# A nanobody against a tetratricopeptide repeat protein

The target was a tetratricopeptide repeat protein from Pseudomonadota, possibly a single domain of it. The site combined acidic and polar side chains on several helices with neighbouring loops and a proline-rich C-terminal tail.

Target sequence: MLWLALLASQAAPSSPCQYDRARLLALDQNAFDQDMTGGWRKLEEDGCEAEAADLVRDWRVAHNARDSILFWHEGQLRADLGQTEKAIALFRQSYKSVKQDHGMGWNFYVDGTIAFLRRDHAAFDAAKTKLAALPRPANFTFEGPDGKPVPVKWPLNMNVLEGLSRCWDKSYKIAYACATPLMRIKAPDPK

Starting nanobody (VHH): QWQLVESGGGLVQAGGSLRLSCTASGFTVSKYGMGWYRQTAGNEREWVALINIYGITIYADSVKGRFTISRDNAKNTVYLQMNSLKPEDTAVYYCTANKSRLDVGVGYLYWGQGTPVTVSS

Computed backbone of the complex, before any changes:
Amino acid sequence: MLWLALLASQAAPSSPCQYDRARLLALDQNAFDQDMTGGWRKLEEDGCEAEAADLVRDWRVAHNARDSILFWHEGQLRADLGQTEKAIALFRQSYKSVKQDHGMGWNFYVDGTIAFLRRDHAAFDAAKTKLAALPRPANFTFEGPDGKPVPVKWPLNMNVLEGLSRCWDKSYKIAYACATPLMRIKAPDPK
Amino acid sequence: QWQLVESGGGLVQAGGSLRLSCTASGFTVSKYGMGWYRQTAGNEREWVALINIYGITIYADSVKGRFTISRDNAKNTVYLQMNSLKPEDTAVYYCTANKSRLDVGVGYLYWGQGTPVTVSS
Repeated sequence: MLWLALLASQAAPSSPCQYDRARLLALDQNAFDQDMTGGWRKLEEDGCEAEAADLVRDWRVAHNARDSILFWHEGQLRADLGQTEKAIALFRQSYKSVKQDHGMGWNFYVDGTIAFLRRDHAAFDAAKTKLAALPRPANFTFEGPDGKPVPVKWPLNMNVLEGLSRCWDKSYKIAYACATPLMRIKAPDPK
Repeated sequence: QWQLVESGGGLVQAGGSLRLSCTASGFTVSKYGMGWYRQTAGNEREWVALINIYGITIYADSVKGRFTISRDNAKNTVYLQMNSLKPEDTAVYYCTANKSRLDVGVGYLYWGQGTPVTVSS
């Protein structure tokens, strides 16, 4: 007696969301995740969030990558798509140890984001309070892409949690866009 | 490549109104978070208003109810209507565009040259 398994067919991606998969999976992590004009971000910019989410997952798997930021970005894309339980599972994998976090409040930001997705206002308010209480490191600066320090508003990611609070009744996709931009002052190029 | 050009600043008496304009080139304003910041002498630039890609508008508390941000996609232009102006609104006003996600590790604001606003008395 032969065992036959039916393979589930996969629908082809929509025409405007085709991409060179082999090329993108071959990128190193910085080119894949931090290039504002390439990697998975190009797909997101083009409105191809589902394809971007799957690509981040596939890149992580192909490279056996465990960096917190990759789980975070995949989780954000899943949250944007309304895939809430998948997003929460991915966000939980983005937690940092005390050594990895260096007092930057990442885990409080993750806590607040998960609480938003769970509509747990008490846990959300607790996360915001803990993040707000985080002491600012002396002479803290953030390095820009040109290698020069830029000022950022402390604490990090409070702008995002404030946006989620402001747009509490909205989906993650919409509420995330209620965040104010980071206060990174980039001087205009000289004319 | 990307350019933001502000106009419409000037001198106005307290209680008056101004409309600032910000015309973009090199990109489409509806695809990005657009906003206004202002800067007084000796201080850091402060956020004033945002219009996001979904058309949701958000304001700093100090201007809420008096200022309105809007977008005209056909003209690739963002506006800041400033009503009931006060002397503390005196600043250089900058149009901004945000290309990326707003979390740490990503996020650059692109800036115009600024347009000065002076509110007298």

Nothing here rests on measurement; every structure and effect is a prediction. Numbering is sequential along each chain and follows no antibody scheme.

In the starting model, the binder's CDR1 met target E45, CDR2 lay along target K173 to C178, and CDR3 reached toward target Q76 and Y176. Each candidate was made from the parent sequence, meaning the best design up to that point.

## CDR3 and its CDR1 neighbours

G33A/Y108L was predicted to favor binding and became the parent sequence. Binder position 33, in CDR1, made no lasting contact before or after, while leucine in CDR3 gave up the tyrosine's packing against target P145. The contacts did not explain the gain.

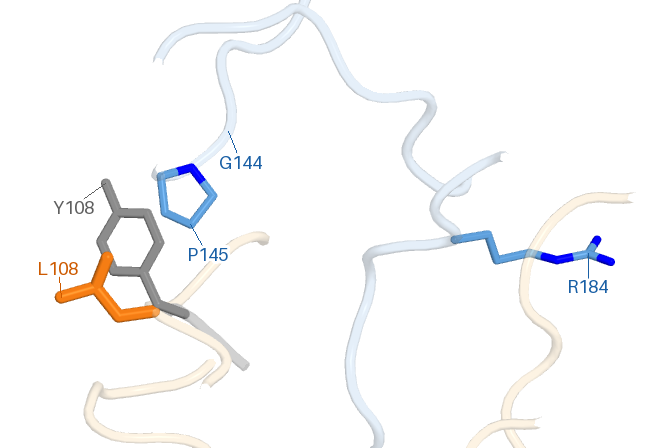
Y108L near target G144, P145 and R184, with the old side chain gray, the new one orange and target residues blue. Dashes in these pictures mark polar contacts in a single prediction; the text goes by what most predictions agree on, which may be fewer bonds.

Between S100G/D103E and the parent sequence, the computed advantage went to the candidate, which was kept. Glycine lost only a glancing contact with target M36. Glutamate preserved hydrogen bonds to target W72, Q76, Y109 and Y176, lost a backbone bond to Y176 and added packing against N157. Its extra methylene may have suited this polar pocket, though neither change was tested alone.

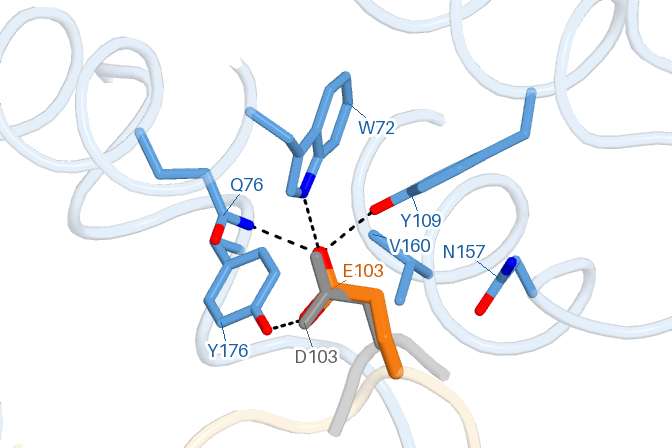
D103E among target W72, Q76, Y109, N157 and Y176.

With Y32R/E103L, the modelled complex seemed more loosely bound. Arginine turned a hydrogen bond with target E45 into a salt bridge, but leucine could make none of glutamate's side-chain hydrogen bonds. The binder shifted, and its R101 lost target D80. The missing polar network probably outweighed the new bridge.

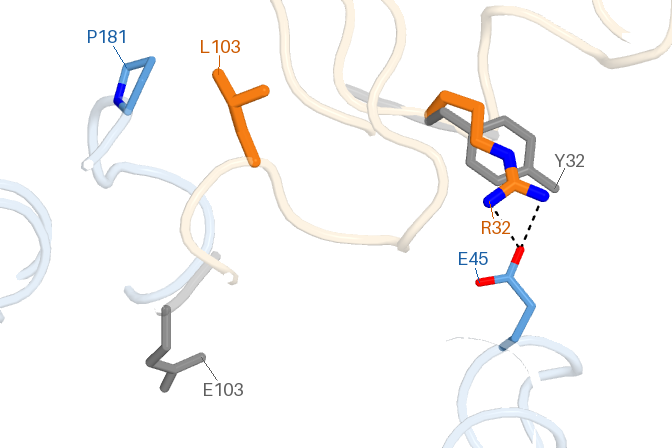
E103L and Y32R with target E45 and P181, the old binder laid onto the new pose.

## CDR2 against the target backbone

With N52Y/K99N applied, contact with the target was expected to weaken greatly, and the binder could not be reliably placed. Binder N52 had hydrogen-bonded to the backbone of target A177, and K99, in CDR3, had paired with target E45. A bulky ring, a lost charge or both could have been responsible.

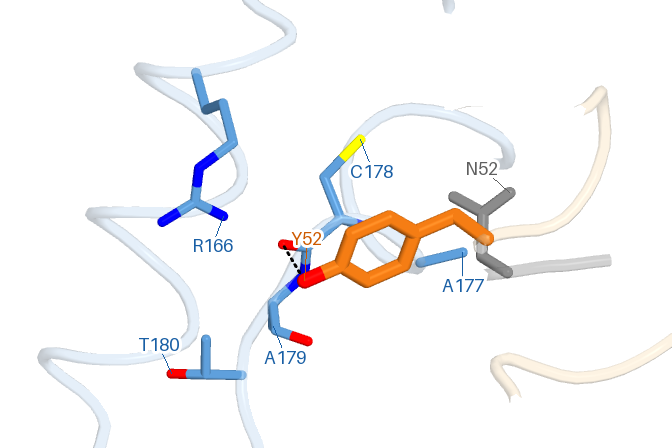
N52Y beside target R166 and A177 to T180.

Under L50R/N52L, predicted affinity fell steeply, again leaving no trustworthy arrangement. The changes put a charge where binder L50 had rested against target P181 and removed the amide that bonded to target A177. Either was a plausible mismatch.

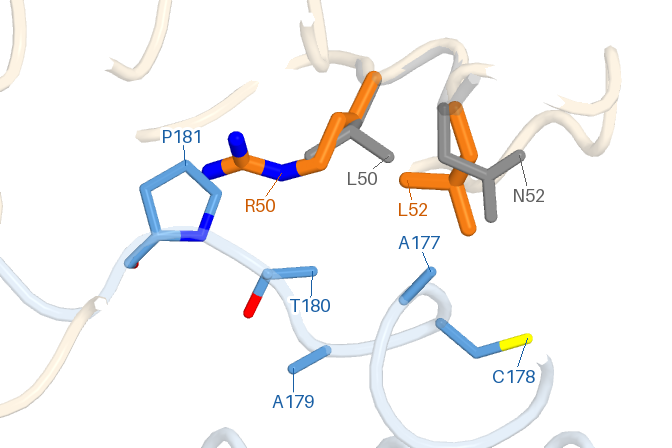
L50R and N52L near target A177 to P181, the variant laid onto the earlier pose.

## CDR3 at the acidic patch

R101S/G105F was computed to be unfavorable. Binder R101 had formed salt bridges with target E44 and D80 while lying against Q76 and Y176, a reach serine lacked. Phenylalanine found target F142 and L156, apparently without compensating.

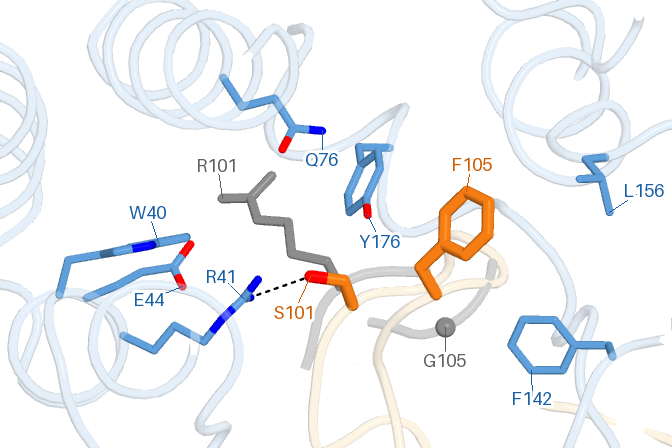
R101S and G105F with target E44, Q76, F142, L156 and Y176.

Against I56V/G105R, the parent sequence held the predicted advantage. In CDR2, isoleucine had covered target C167 and C178, whereas the shorter valine only grazed C178. Arginine gained contact with target F142. The cost may have come from thinner packing or from losing glycine's flexibility.

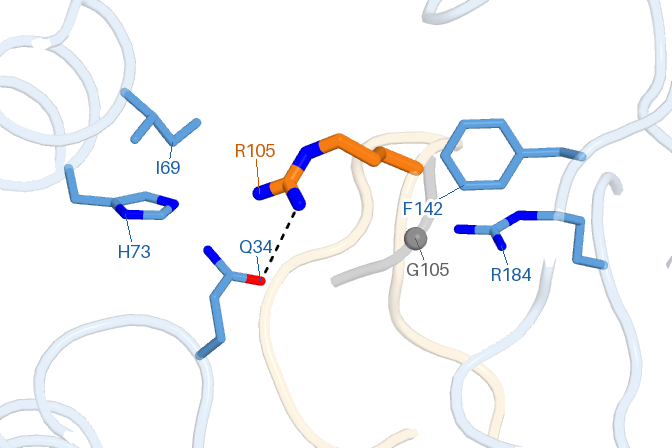
G105R near target Q34, F142 and R184.

With R101M/L109F, the complex looked less tightly bound in the model. Methionine settled against target W40 but could form neither salt bridge, and binder position 109 traded target P181 for I185. The lost charge seemed the likelier cause.

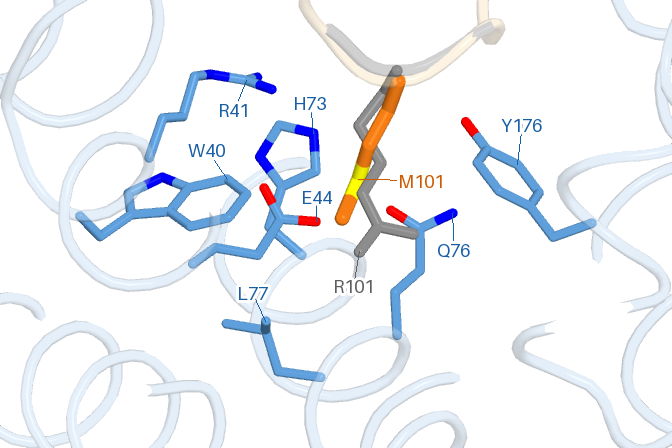
R101M among target W40, E44, Q76 and Y176.

When R101K/G107D was applied, the hold on the target was predicted to weaken sharply. Lysine kept both salt bridges, and aspartate, like the glycine before it, merely brushed target M183. Elsewhere, binder K99 lost target E45 and binder L102 lost its backbone bond to target N159. Arginine's shape may have mattered beyond its charge, or aspartate may have disturbed the loop.

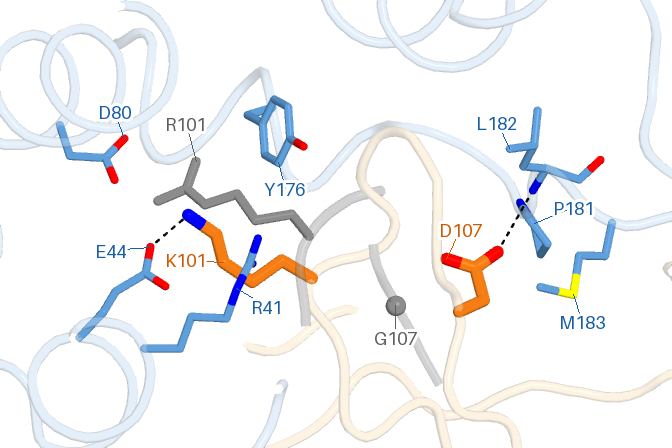
R101K and G107D with target E44, D80, Y176 and M183.

## Aromatic residues around the rim

Under Y54F/L108Y, computed affinity moved upward, and this candidate became the parent sequence. In CDR2, phenylalanine kept the packing against target K173, I174 and A177, suggesting the hydroxyl was dispensable. Binder L108 had by now come to rest on target M36, and the restored tyrosine also reached P145, I185, A187 and P188. Binder L109 gained a backbone bond to target I185. This wider contact with the tail plausibly helped, though it depended on context, since the starting tyrosine had reached only P145.

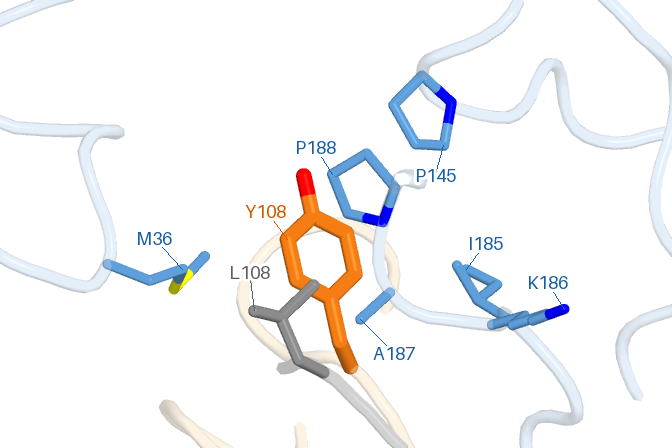
L108Y against target M36, P145, I185, A187 and P188.

Y108G/Y110F came out unfavorable in the prediction. Glycine surrendered all the ring's packing, and phenylalanine lost the contact of binder Y110 with target A187. Both losses probably loosened the grip on the tail.

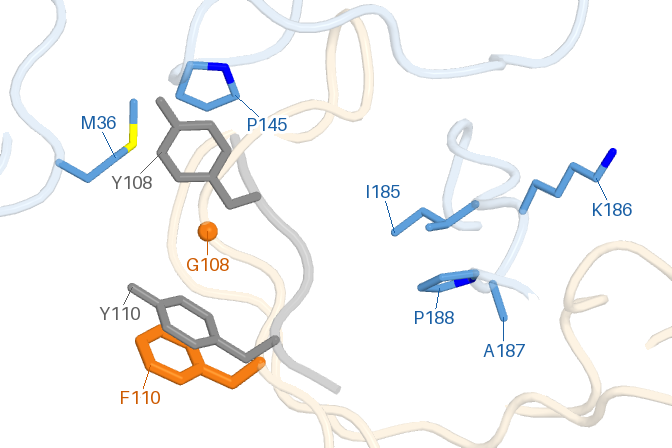
Y108G and Y110F beside target M36, P145 and I185 to P188.

Comparing Y32N/G105M with the parent sequence gave the modelled advantage to the parent. Asparagine lost the tyrosine's hydrogen bond and packing with target E45, while methionine leaned on target F142. The salt bridge from the binder's framework E44 to target R184 also disappeared. Once more, added contact with F142 did not appear to offset the losses.

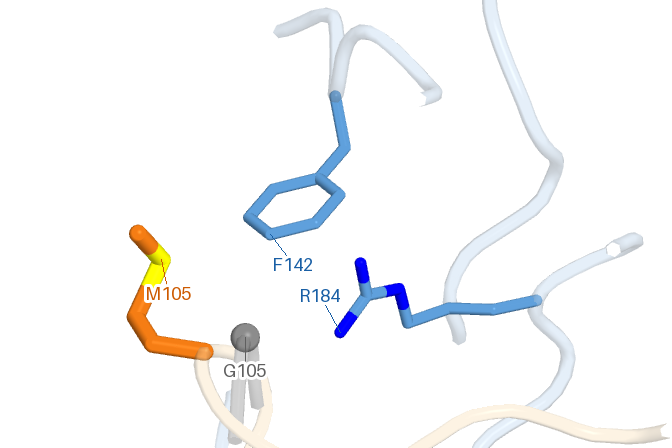
G105M near target F142 and R184.

## Across CDR2 and CDR3

With F54Q/R101L, the predicted complex seemed far more loosely bound and had no dependable geometry. The changes removed both the ring lying on target I174 and the charge pairing with target E44 and D80, so their effects could not be separated.

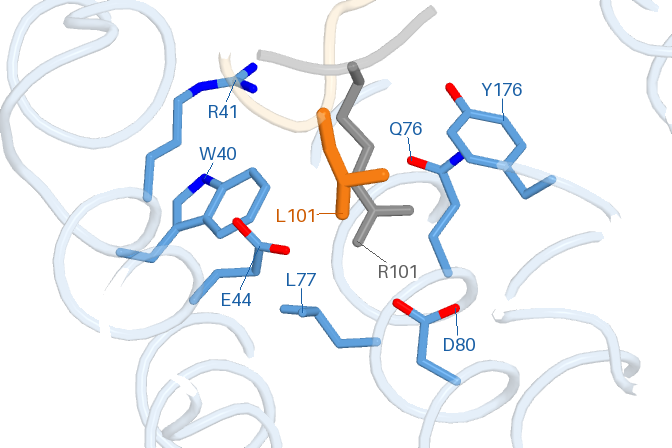
R101L among target E44, Q76, D80 and Y176.

Once L50K/L102K was introduced, binding was expected to weaken severely. Binder K50 exchanged packing against target P181 for hydrogen bonds to the backbone of A177 and A179. Binder K102 paired with target E44 and D80 but lost the backbone bonds to N159 and Y176. The binder shifted, suggesting that the new polar contacts came at the expense of the original fit.

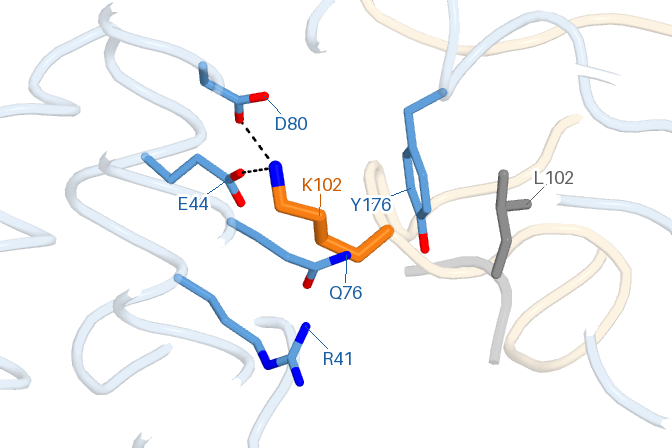
L102K with target E44, D80 and Y176, the old binder laid onto the new pose.

Under N52L/L109V, modelled affinity dropped a long way, and no credible placement emerged. Leucine could not replace asparagine's bond to target A177, and valine shortened a side chain that had lain against target P181 and R184. The earlier results made binder position 52 the stronger suspect.

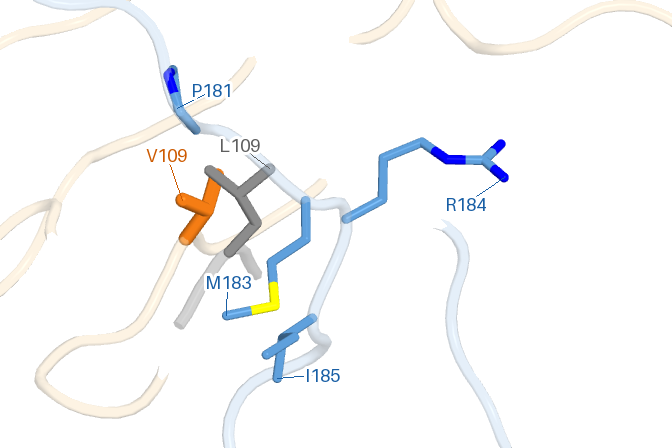
L109V beside target P181, M183, R184 and I185.

N52D/N98D was predicted to be strongly unfavorable, with the binder's position unresolved. Binder N98 had only skimmed target P181. At position 52, aspartate matched asparagine's size but could not donate a hydrogen bond to the backbone of target A177. That may explain the loss, although added negative charge at either position could have contributed.

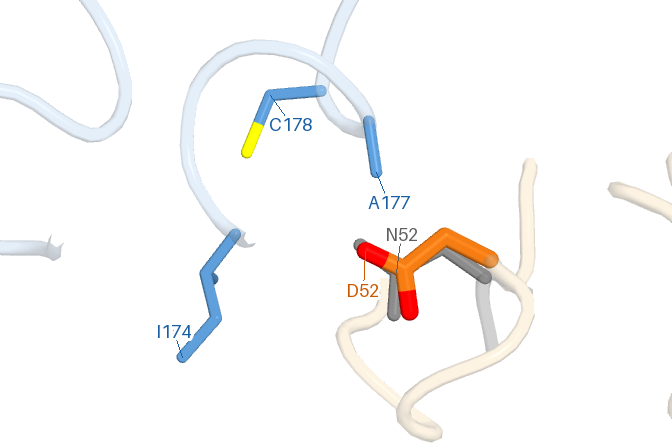
N52D near target I174, A177 and C178.

## The interface as a whole

The best design came from the Y54F/L108Y candidate and was predicted to bind far better than the start. It carried G33A/Y54F/S100G/D103E, with position 108 back at tyrosine.

Final sequence: QWQLVESGGGLVQAGGSLRLSCTASGFTVSKYAMGWYRQTAGNEREWVALINIFGITIYADSVKGRFTISRDNAKNTVYLQMNSLKPEDTAVYYCTANKGRLEVGVGYLYWGQGTPVTVSS

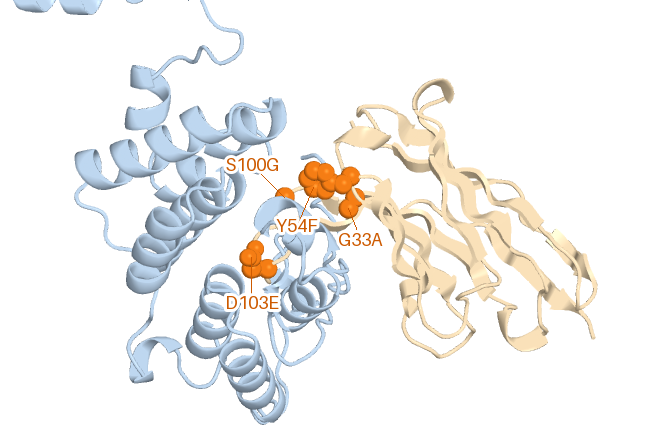
The final complex, with the target pale blue, the binder pale orange and side chains that differ from the start as orange spheres.

Because changes came in pairs, preferences at single positions remain inferences. In CDR3, the predictions favored arginine at 101 for target E44 and D80, leucine at 102 with its backbone bonds intact, and a carboxylate at 103 for the polar pocket around target Q76 and Y176. In CDR2, they favored asparagine at 52 for the backbone of target A177, flanked by hydrophobic L50, F54 and I56. Around this core, they favored binder Y32 and K99 at target E45, and binder Y108, L109 and Y110 along the tail.

The predictions argued against replacing binder N52 or R101, even with close relatives, against charges at 50 or 102, and against a hydrophobic residue at 103. No candidate with a large side chain in place of binder G105 came out ahead, despite the extra contact it made.